# Binding the exposed strands of a fucolectin-1-like protein

How do you grip a surface where open backbone hydrogen-bonding groups, hydrophobic side chains and charges all sit side by side? That is the problem at this site on fucolectin-1-like from Cyprinoidei. Covering nonpolar surface tends to pay, but any polar group stripped of its water needs a new partner. All structures and binding effects here are inferred by computation, not observed.

Target sequence, possibly a single domain: MEHSPWWRVDLMGVYSINKVTIANRKCCGKLISGAQIRIGNSLHSNGNNNQLAATIWSIPNGGTETYEFKPIKGRYVNIVLPGKRRILSMCEVEVYGGE

Starting minibinder, 94 residues: MKEFKTIEELKAYLRERYPGIRFVFAEFGGRLMVAPLAGPNLEVRASYESDNFYDPDEKARGVRVTVRYDEEARVYRVVLFRYDPATDRFVRVD

This is the structural model for those sequences.
């Protein structure tokens, strides 16, 4: 359990990001509810204060959900679960975009 | 095997060692996964069930990088691999 646990990928360059896919665990799938997808160029607050692309409200146990949004230019893509005593857990994260 | 005290040292090393290859770096819970990018389209997949950063671009670039953080020594331990098309396998180069 952590305070606002997060996942981050550094793309080492700015990309136009338009889609993120998340594969959830087969058990305890409610743990990810409320997680935020953040995209931008700042590492302030570990990148967790960059532009909000989507909020993850519900992914069934063992399910996969794709979040498409208007393209956001960014070097960093974060998944952060705000709050106290949180557990961020998922099986796969996929990030899609282009130059 | 190479050792680095910081992720930034590793980033600098890979940029110098492979100047034509862009790598992406995924951090999660103190773990670091590294993979090359091959094409103009961005497609990054990180899997946490198999302890592998799955990226189909490794064969296209001919490079694989594995990273493990040694908490006692406080270093990232890195192994470099080259793709061998004759055997369809990655072979260690350091």
């Amino acid at each position: 359990m952590e305070h606002s646990p997060w996942w981050r990928v550094d793309l080492m360059g700015v990309y136009s990001i338009n889609k993120v896919t998340i594969a959830n665990r087969k058990c305890c799938g409610k743990l990810i509810s409320g997680a935020q997808i953040r995209i931008g160029n700042s590492l302030h607050s570990n990148g967790n204060n960059n532009q909000l692309a989507a909020t993850i409200w519900s992914i069934p146990n063992g399910g996969t959900e794709t979040y498409e949004f208007k393209p956001i230019k960014g070097r960093y893509v974060n998944i952060v679960l705000p709050g106290k005593r949180r557990i961020l857990s998922m099986c796969e994260v996929e990030v899609y975009g282009g130059e | 095997m190479k050792e680095f005290k910081t992720i930034e040292e590793l980033k600098a090393y890979l940029r110098e060692r492979y100047p034509g290859i862009r790598f992406v770096f995924a951090e999660f819970g103190g773990r670091l996964m590294v993979a090359p990018l091959a094409g103009p389209n961005l497609e990054v997949r990180a899997s946490y069930e198999s302890d592998n950063f799955y990226d189909p671009d490794e064969k296209a670039r001919g490079v694989r990088v594995t990273v493990r953080y040694d908490e006692e020594a406080r270093v990232y331990r890195v192994v470099l691999f080259r793709y061998d098309p004759a055997t369809d396998r990655f072979v260690r180069v350091d």

Binder strand 2 pairs with the backbone at target R8 and D10, while strand 4 and the following loop run along target C91 to G97. Residues belong to the binder unless marked as the target's. Each round is built on, and compared with, the best design so far.

## The paired strands and their flanking loops

Round 1's R22W variant shows much poorer predicted binding. Loop residue R22 hydrogen-bonds to target Y15 and lies against it, whereas the tryptophan variant has no reliable placement on the target. A rigid indole may be unable to mimic arginine's flexible polar reach.

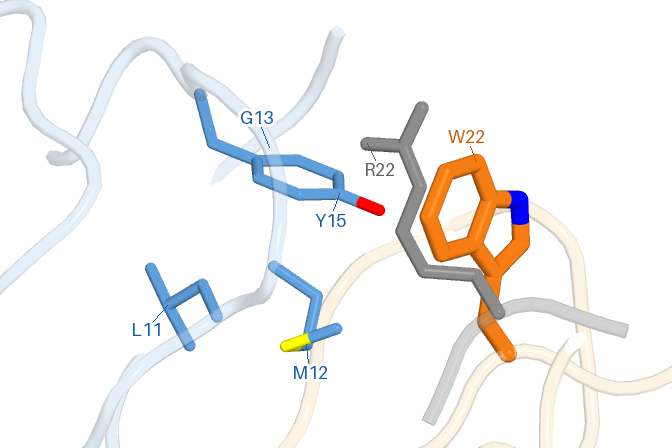
R22W beside target L11, M12 and Y15, with the old side chain gray, the new one orange and target residues blue. Throughout, dashed lines are the polar contacts of just the one model drawn; the discussion ignores those that don't recur across predictions.

When R45Q and Y48I are modeled in round 2, the complex is destabilized. On strand 4, Q45 loses arginine's salt bridge to target E94. In the next loop, I48 still touches target W7 but lacks the hydrogen bonds to that residue and to the target C91 backbone. The binder also shifts, and either swap could be responsible.

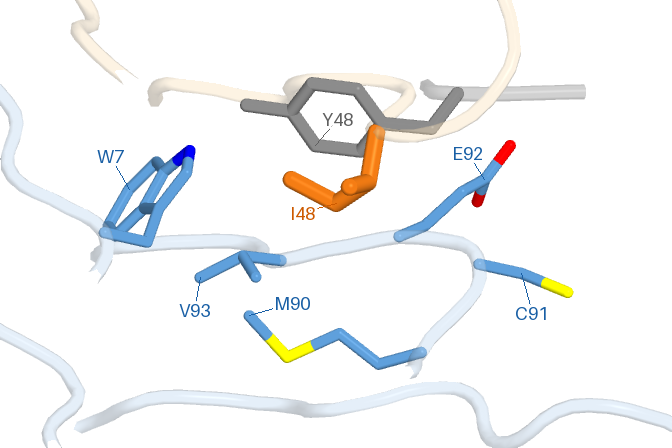
Y48I with target W7, M90, C91 and E92.

Under F25S in round 3, predicted affinity moves sharply downward. F25 on strand 2 pairs its backbone with target D10 and rests against target M12. With serine, no dependable complex emerges. Serine offers the same backbone groups, so the ring's packing or its preference for a strand probably matters.

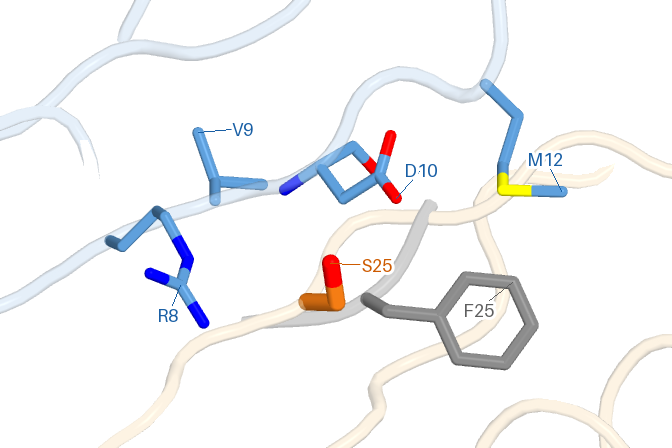
F25S, overlaid on the earlier pose, near target D10 and M12.

After R45N in round 4, the binder is expected to bind far more loosely. No trustworthy binding arrangement remains. Asparagine is short and neutral, so losing the reach to target E94 is a plausible cause, as with glutamine.

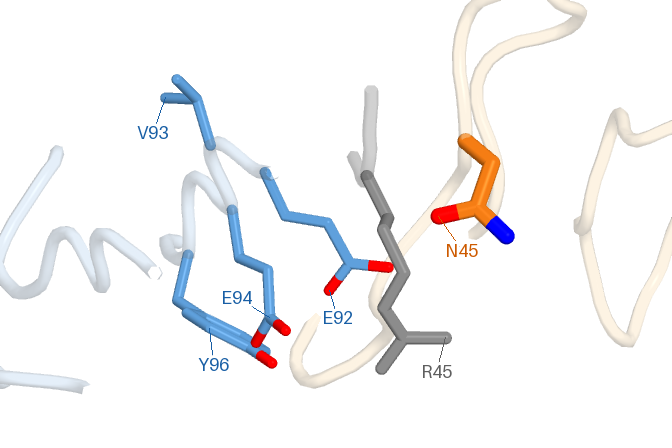
R45N, overlaid on the earlier pose, near target E92, E94 and Y96.

Round 5's variant, A46K with E49G, shows much poorer computed binding. A46 pairs with the backbone of target V93 and loop residue E49 touches target C91, but the variant cannot be placed with confidence. Lysine might crowd the paired strands, or glycine might loosen the loop. The starting design remains the base.

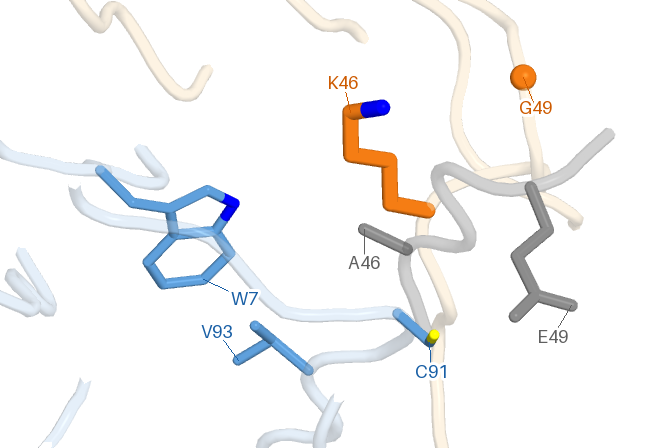
A46K and E49G, overlaid on the earlier pose, with target W7, C91 and V93.

When F28H is modeled in round 6, the complex is strongly stabilized. On strand 2, phenylalanine makes only nonpolar contact with target W7, L88 and M90. Histidine gives up target M90, keeps the other packing and hydrogen-bonds to the backbone of target W6 and L88. V24 also gains contact with target V9. A ring that satisfies backbone polar groups while covering hydrophobic ones seems to suit this spot, and F28H is carried forward.

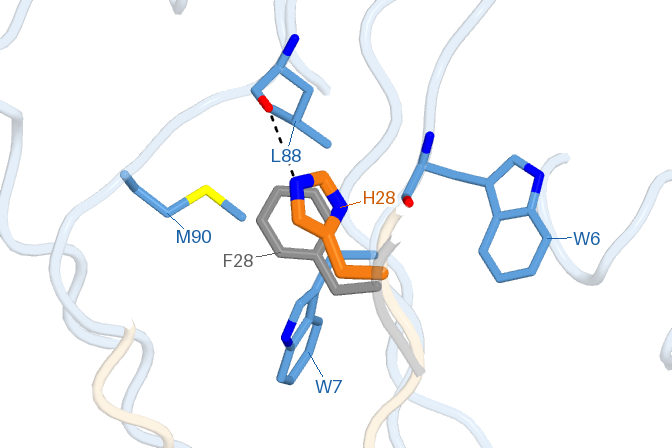
F28H among target W6, W7, L88 and M90.

## Strand 6, helix 1 and the contacts around target W7

Under R74K in round 7, predicted affinity hardly moves. Neither side chain makes lasting contact with the target from this strand 6 position, and the charge is conserved. R74 stays.

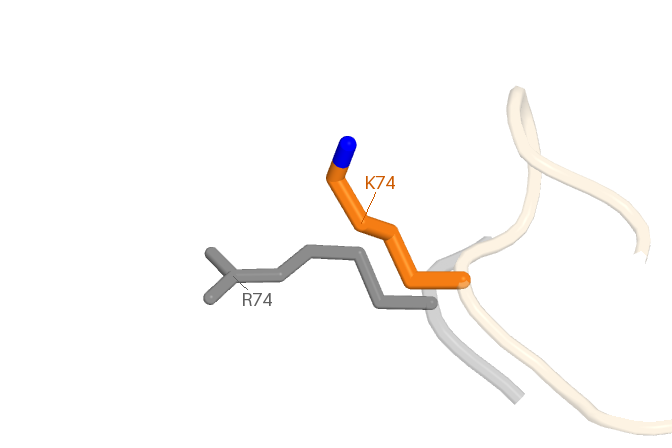
R74K, with no target residue near enough to draw.

After Y48V in round 8, the binder is expected to bind about as before. Valine loses the hydrogen bond to target W7 but nestles against target W7, M90, C91 and E92. Unlike I48 in round 2, it keeps the backbone bond to target C91. That bond and the broader packing may make the tyrosine dispensable, though the swap is not adopted.

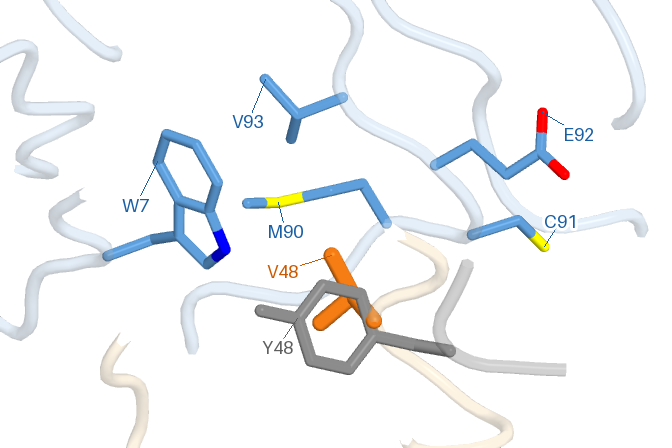
Y48V with target W7, M90, C91 and E92.

Round 9's variant, K11T with V24A, shows poorer predicted binding. On helix 1, threonine still touches target M12 and removes a like-charge approach to target R75, but forfeits the salt bridge to target D10. On strand 2, A24 keeps target L11 but no longer reaches target V9. A26 loses its packing too, although F53 picks up target V9. Both lost charge pairing and thinner packing could contribute.

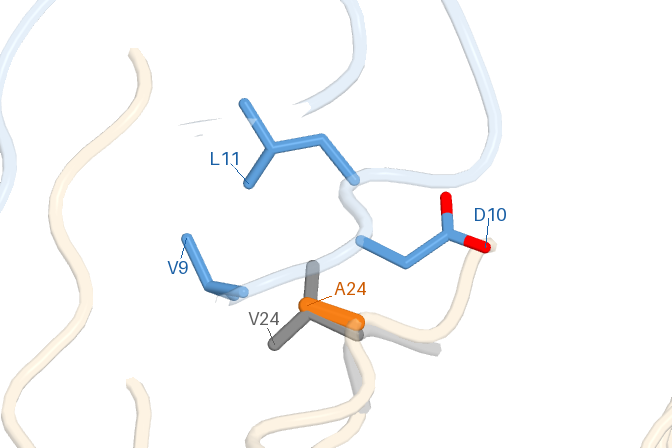
V24A next to target V9, D10 and L11.

When K11R is modeled in round 10, the complex is strongly destabilized. Arginine keeps the charge and the contact with target M12, yet also misses the bridge to target D10, suggesting that lysine's geometry matters. A bridge from R45 to target E92 disappears as well, but round 8 loses that without evident cost. The contacts don't explain why this fares worse than round 9.

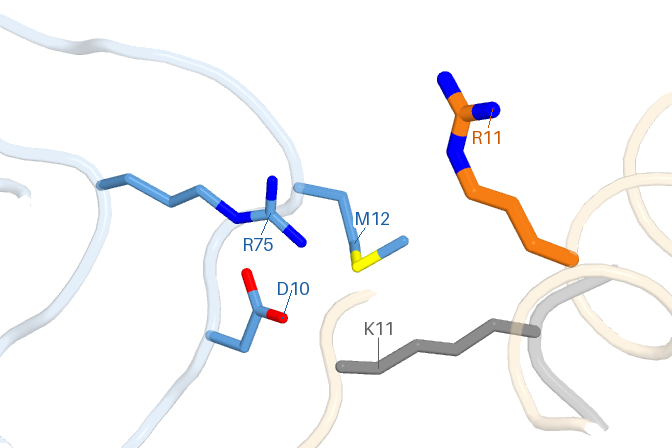
K11R with target D10, M12 and R75.

Under H28I and E49Q in round 11, predicted affinity drops steeply. No convincing bound position is found. Isoleucine's side chain cannot replace histidine's hydrogen bonds to the backbone of target W6 and L88, making it the likelier culprit, but the swap beside target C91 cannot be ruled out.

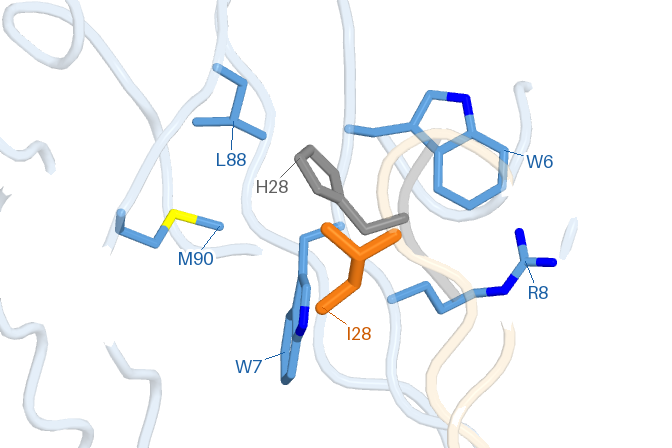
H28I, overlaid on the earlier pose, with target W6, W7, L88 and M90.

## Side chains along strands 2 and 4

After A26I and E43H in round 12, the binder is predicted to bind tighter. I26 meets target W7 and V9 as alanine does, with more hydrocarbon to offer. On strand 4, H43 keeps the packing against target Y96 and adds hydrogen bonds to target E94 and Y96, while removing a negative charge near an acidic patch. R45 loses contacts with target E92 and E94, so its role seems to depend on its neighbors. Either swap could supply the gain, and both join H28 in the best design so far.

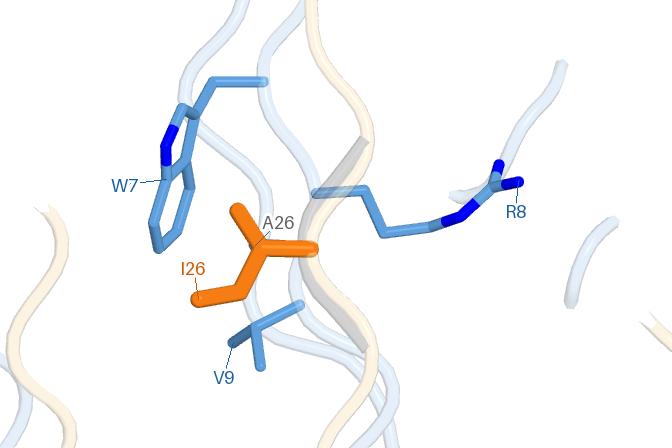
A26I beside target W7, R8 and V9.

Round 13's variant, V24H with L42A, shows poorer modeled binding. H24 still touches target V9 and L11, and A42 retains leucine's contacts with target L11, Y15 and G97, backbone bond included. R22 and V44 even gain packing, so the contacts alone don't explain the decline. A polar ring and a small methyl group may simply fill this hydrophobic patch less well.

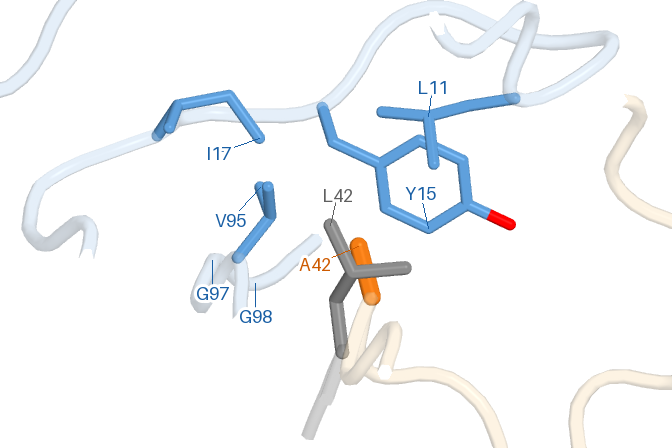
L42A with target L11, Y15, V95 and G97.

When G29S and E49R are modeled in round 14, the complex is essentially unaffected. Loop position 29 only grazes target W6 as glycine, and target E2 and W6 as serine. R49 touches target C91 just as glutamate does. Neither swap is kept.

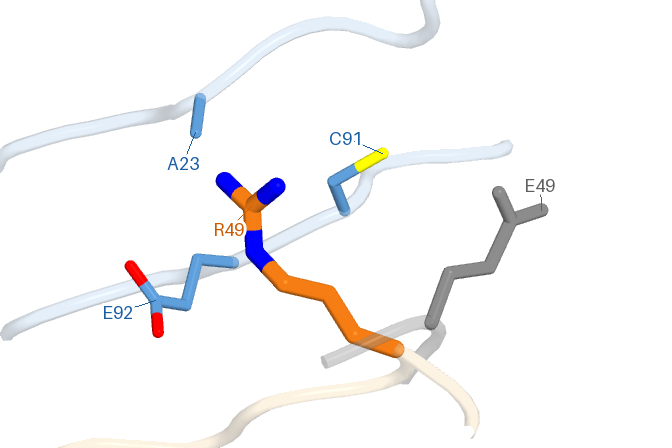
E49R near target A23, C91 and E92.

Under F23Q and F25Y in round 15, computed affinity moves far downward. The binder shifts, both strand 2 positions lose touch with the target, and K11 loses its bridge to target D10. I7 and M33 now meet target M12. F23 only brushes target L11 and M12 beforehand, so it may instead support the binder's own fold, though this pair cannot separate the two swaps.

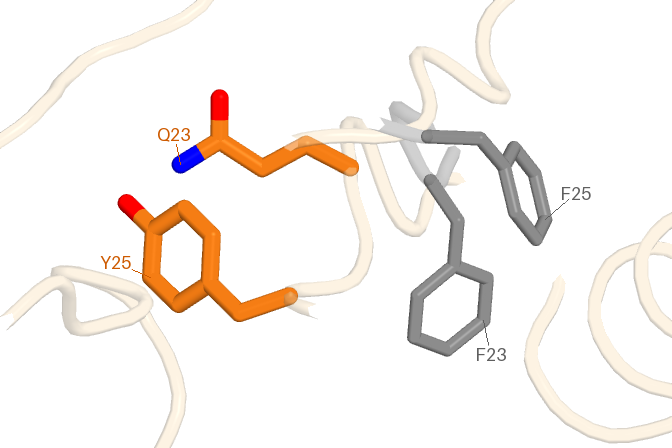
F23Q and F25Y, with the old binder overlaid on the new pose and no target residue near enough to draw.

After E49R alone in round 16, the binder is expected to bind much as before. Arginine keeps the contact with target C91 and this time forms a salt bridge to target E92. The attraction may be offset by the cost of ordering and desolvating a long side chain. E49 stays.

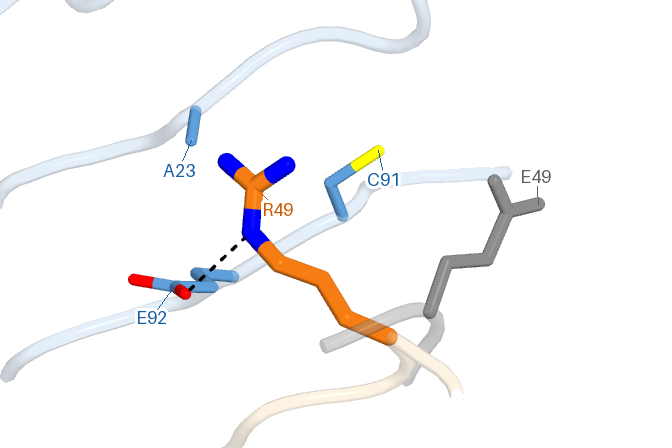
E49R with target A23, C91 and E92.

Round 17's variant, F25H with N41Q, shows much poorer predicted binding. The binder moves, H25 loses both the backbone bond to target D10 and the packing on target M12, and K11's bridge breaks again. Loop position 41 only skims the target near its G97 before and after. Suspicion therefore falls on histidine, perhaps too polar a partner for methionine, although its effect is not isolated.

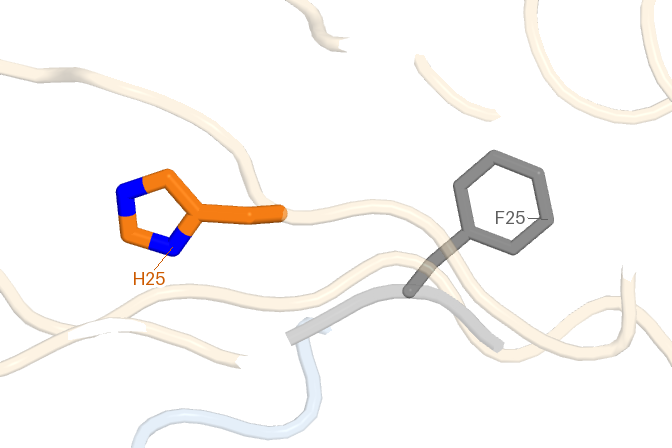
F25H, with the old binder overlaid on the new pose and no target residue near enough to draw.

When F25Y and I26T are modeled in round 18, the complex is about as stable as before. Y25 preserves phenylalanine's contacts with target D10 and M12, while T26 keeps target W7 and loses target V9. Tyrosine can evidently fit, which points toward F23Q in round 15. The tolerance for threonine hints that H43 matters in round 12, unless the present swaps offset each other. Neither is kept.

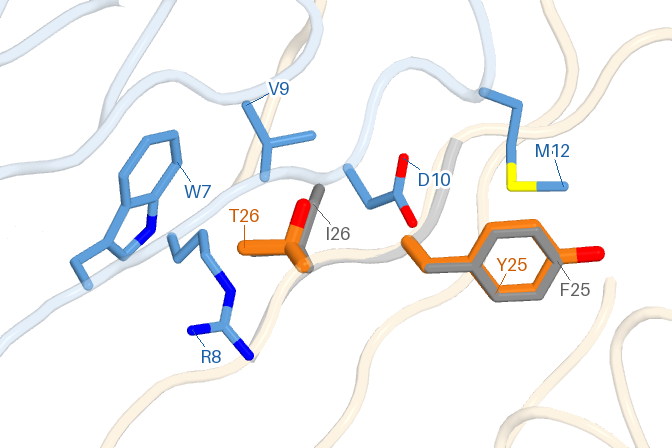
F25Y and I26T along target W7, V9, D10 and M12.

Under E27G and E49I in round 19, predicted affinity falls sharply. G27 keeps the backbone bond to target R8 but loses the salt bridge to it and the packing on target W6. I49 no longer holds contact with target C91. Since position 49 tolerates charge reversal, E27G is the stronger suspect, especially as glycine tends to weaken strands, but both may contribute.

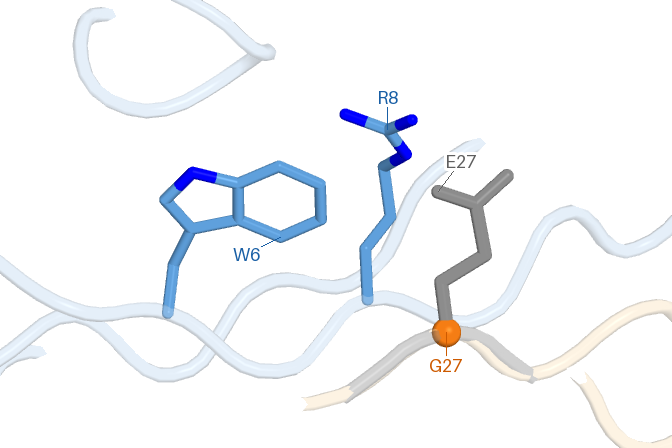
E27G beside target W6 and R8.

## The whole interface

The best design overall comes from round 12 and carries A26I, F28H and E43H. It is predicted to bind far better than the start, with a confidently modeled interface.

Final sequence: MKEFKTIEELKAYLRERYPGIRFVFIEHGGRLMVAPLAGPNLHVRASYESDNFYDPDEKARGVRVTVRYDEEARVYRVVLFRYDPATDRFVRVD

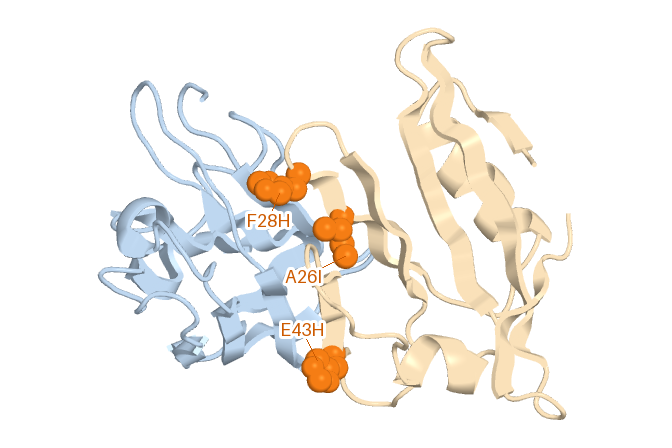
The final complex, with the target pale blue, the binder pale orange and side chains that differ from the start as orange spheres.

The predictions favor a binder that pairs its backbone with the target through positions 25, 27, 42, 44, 46 and 48, then adds side chains that both pack and hydrogen-bond. The clearest case is histidine at 28, against target W6, W7 and L88. Histidine at 43, beside target E94 and Y96, is favored together with isoleucine at 26.

They also favor lysine at 11 for target D10, glutamate at 27 for target R8, arginine at 22 for target Y15, and phenylalanine or possibly tyrosine at 25 over target M12. Paired swaps suggest keeping 23, 24 and 42 hydrophobic and 46 small. Positions 29, 48, 49 and 74 accept some changes without predicted gain. The swaps to avoid are tryptophan at 22, small or strongly polar residues at 25, neutral amides at 45 (at least in the starting design) and even the seemingly conservative arginine at 11.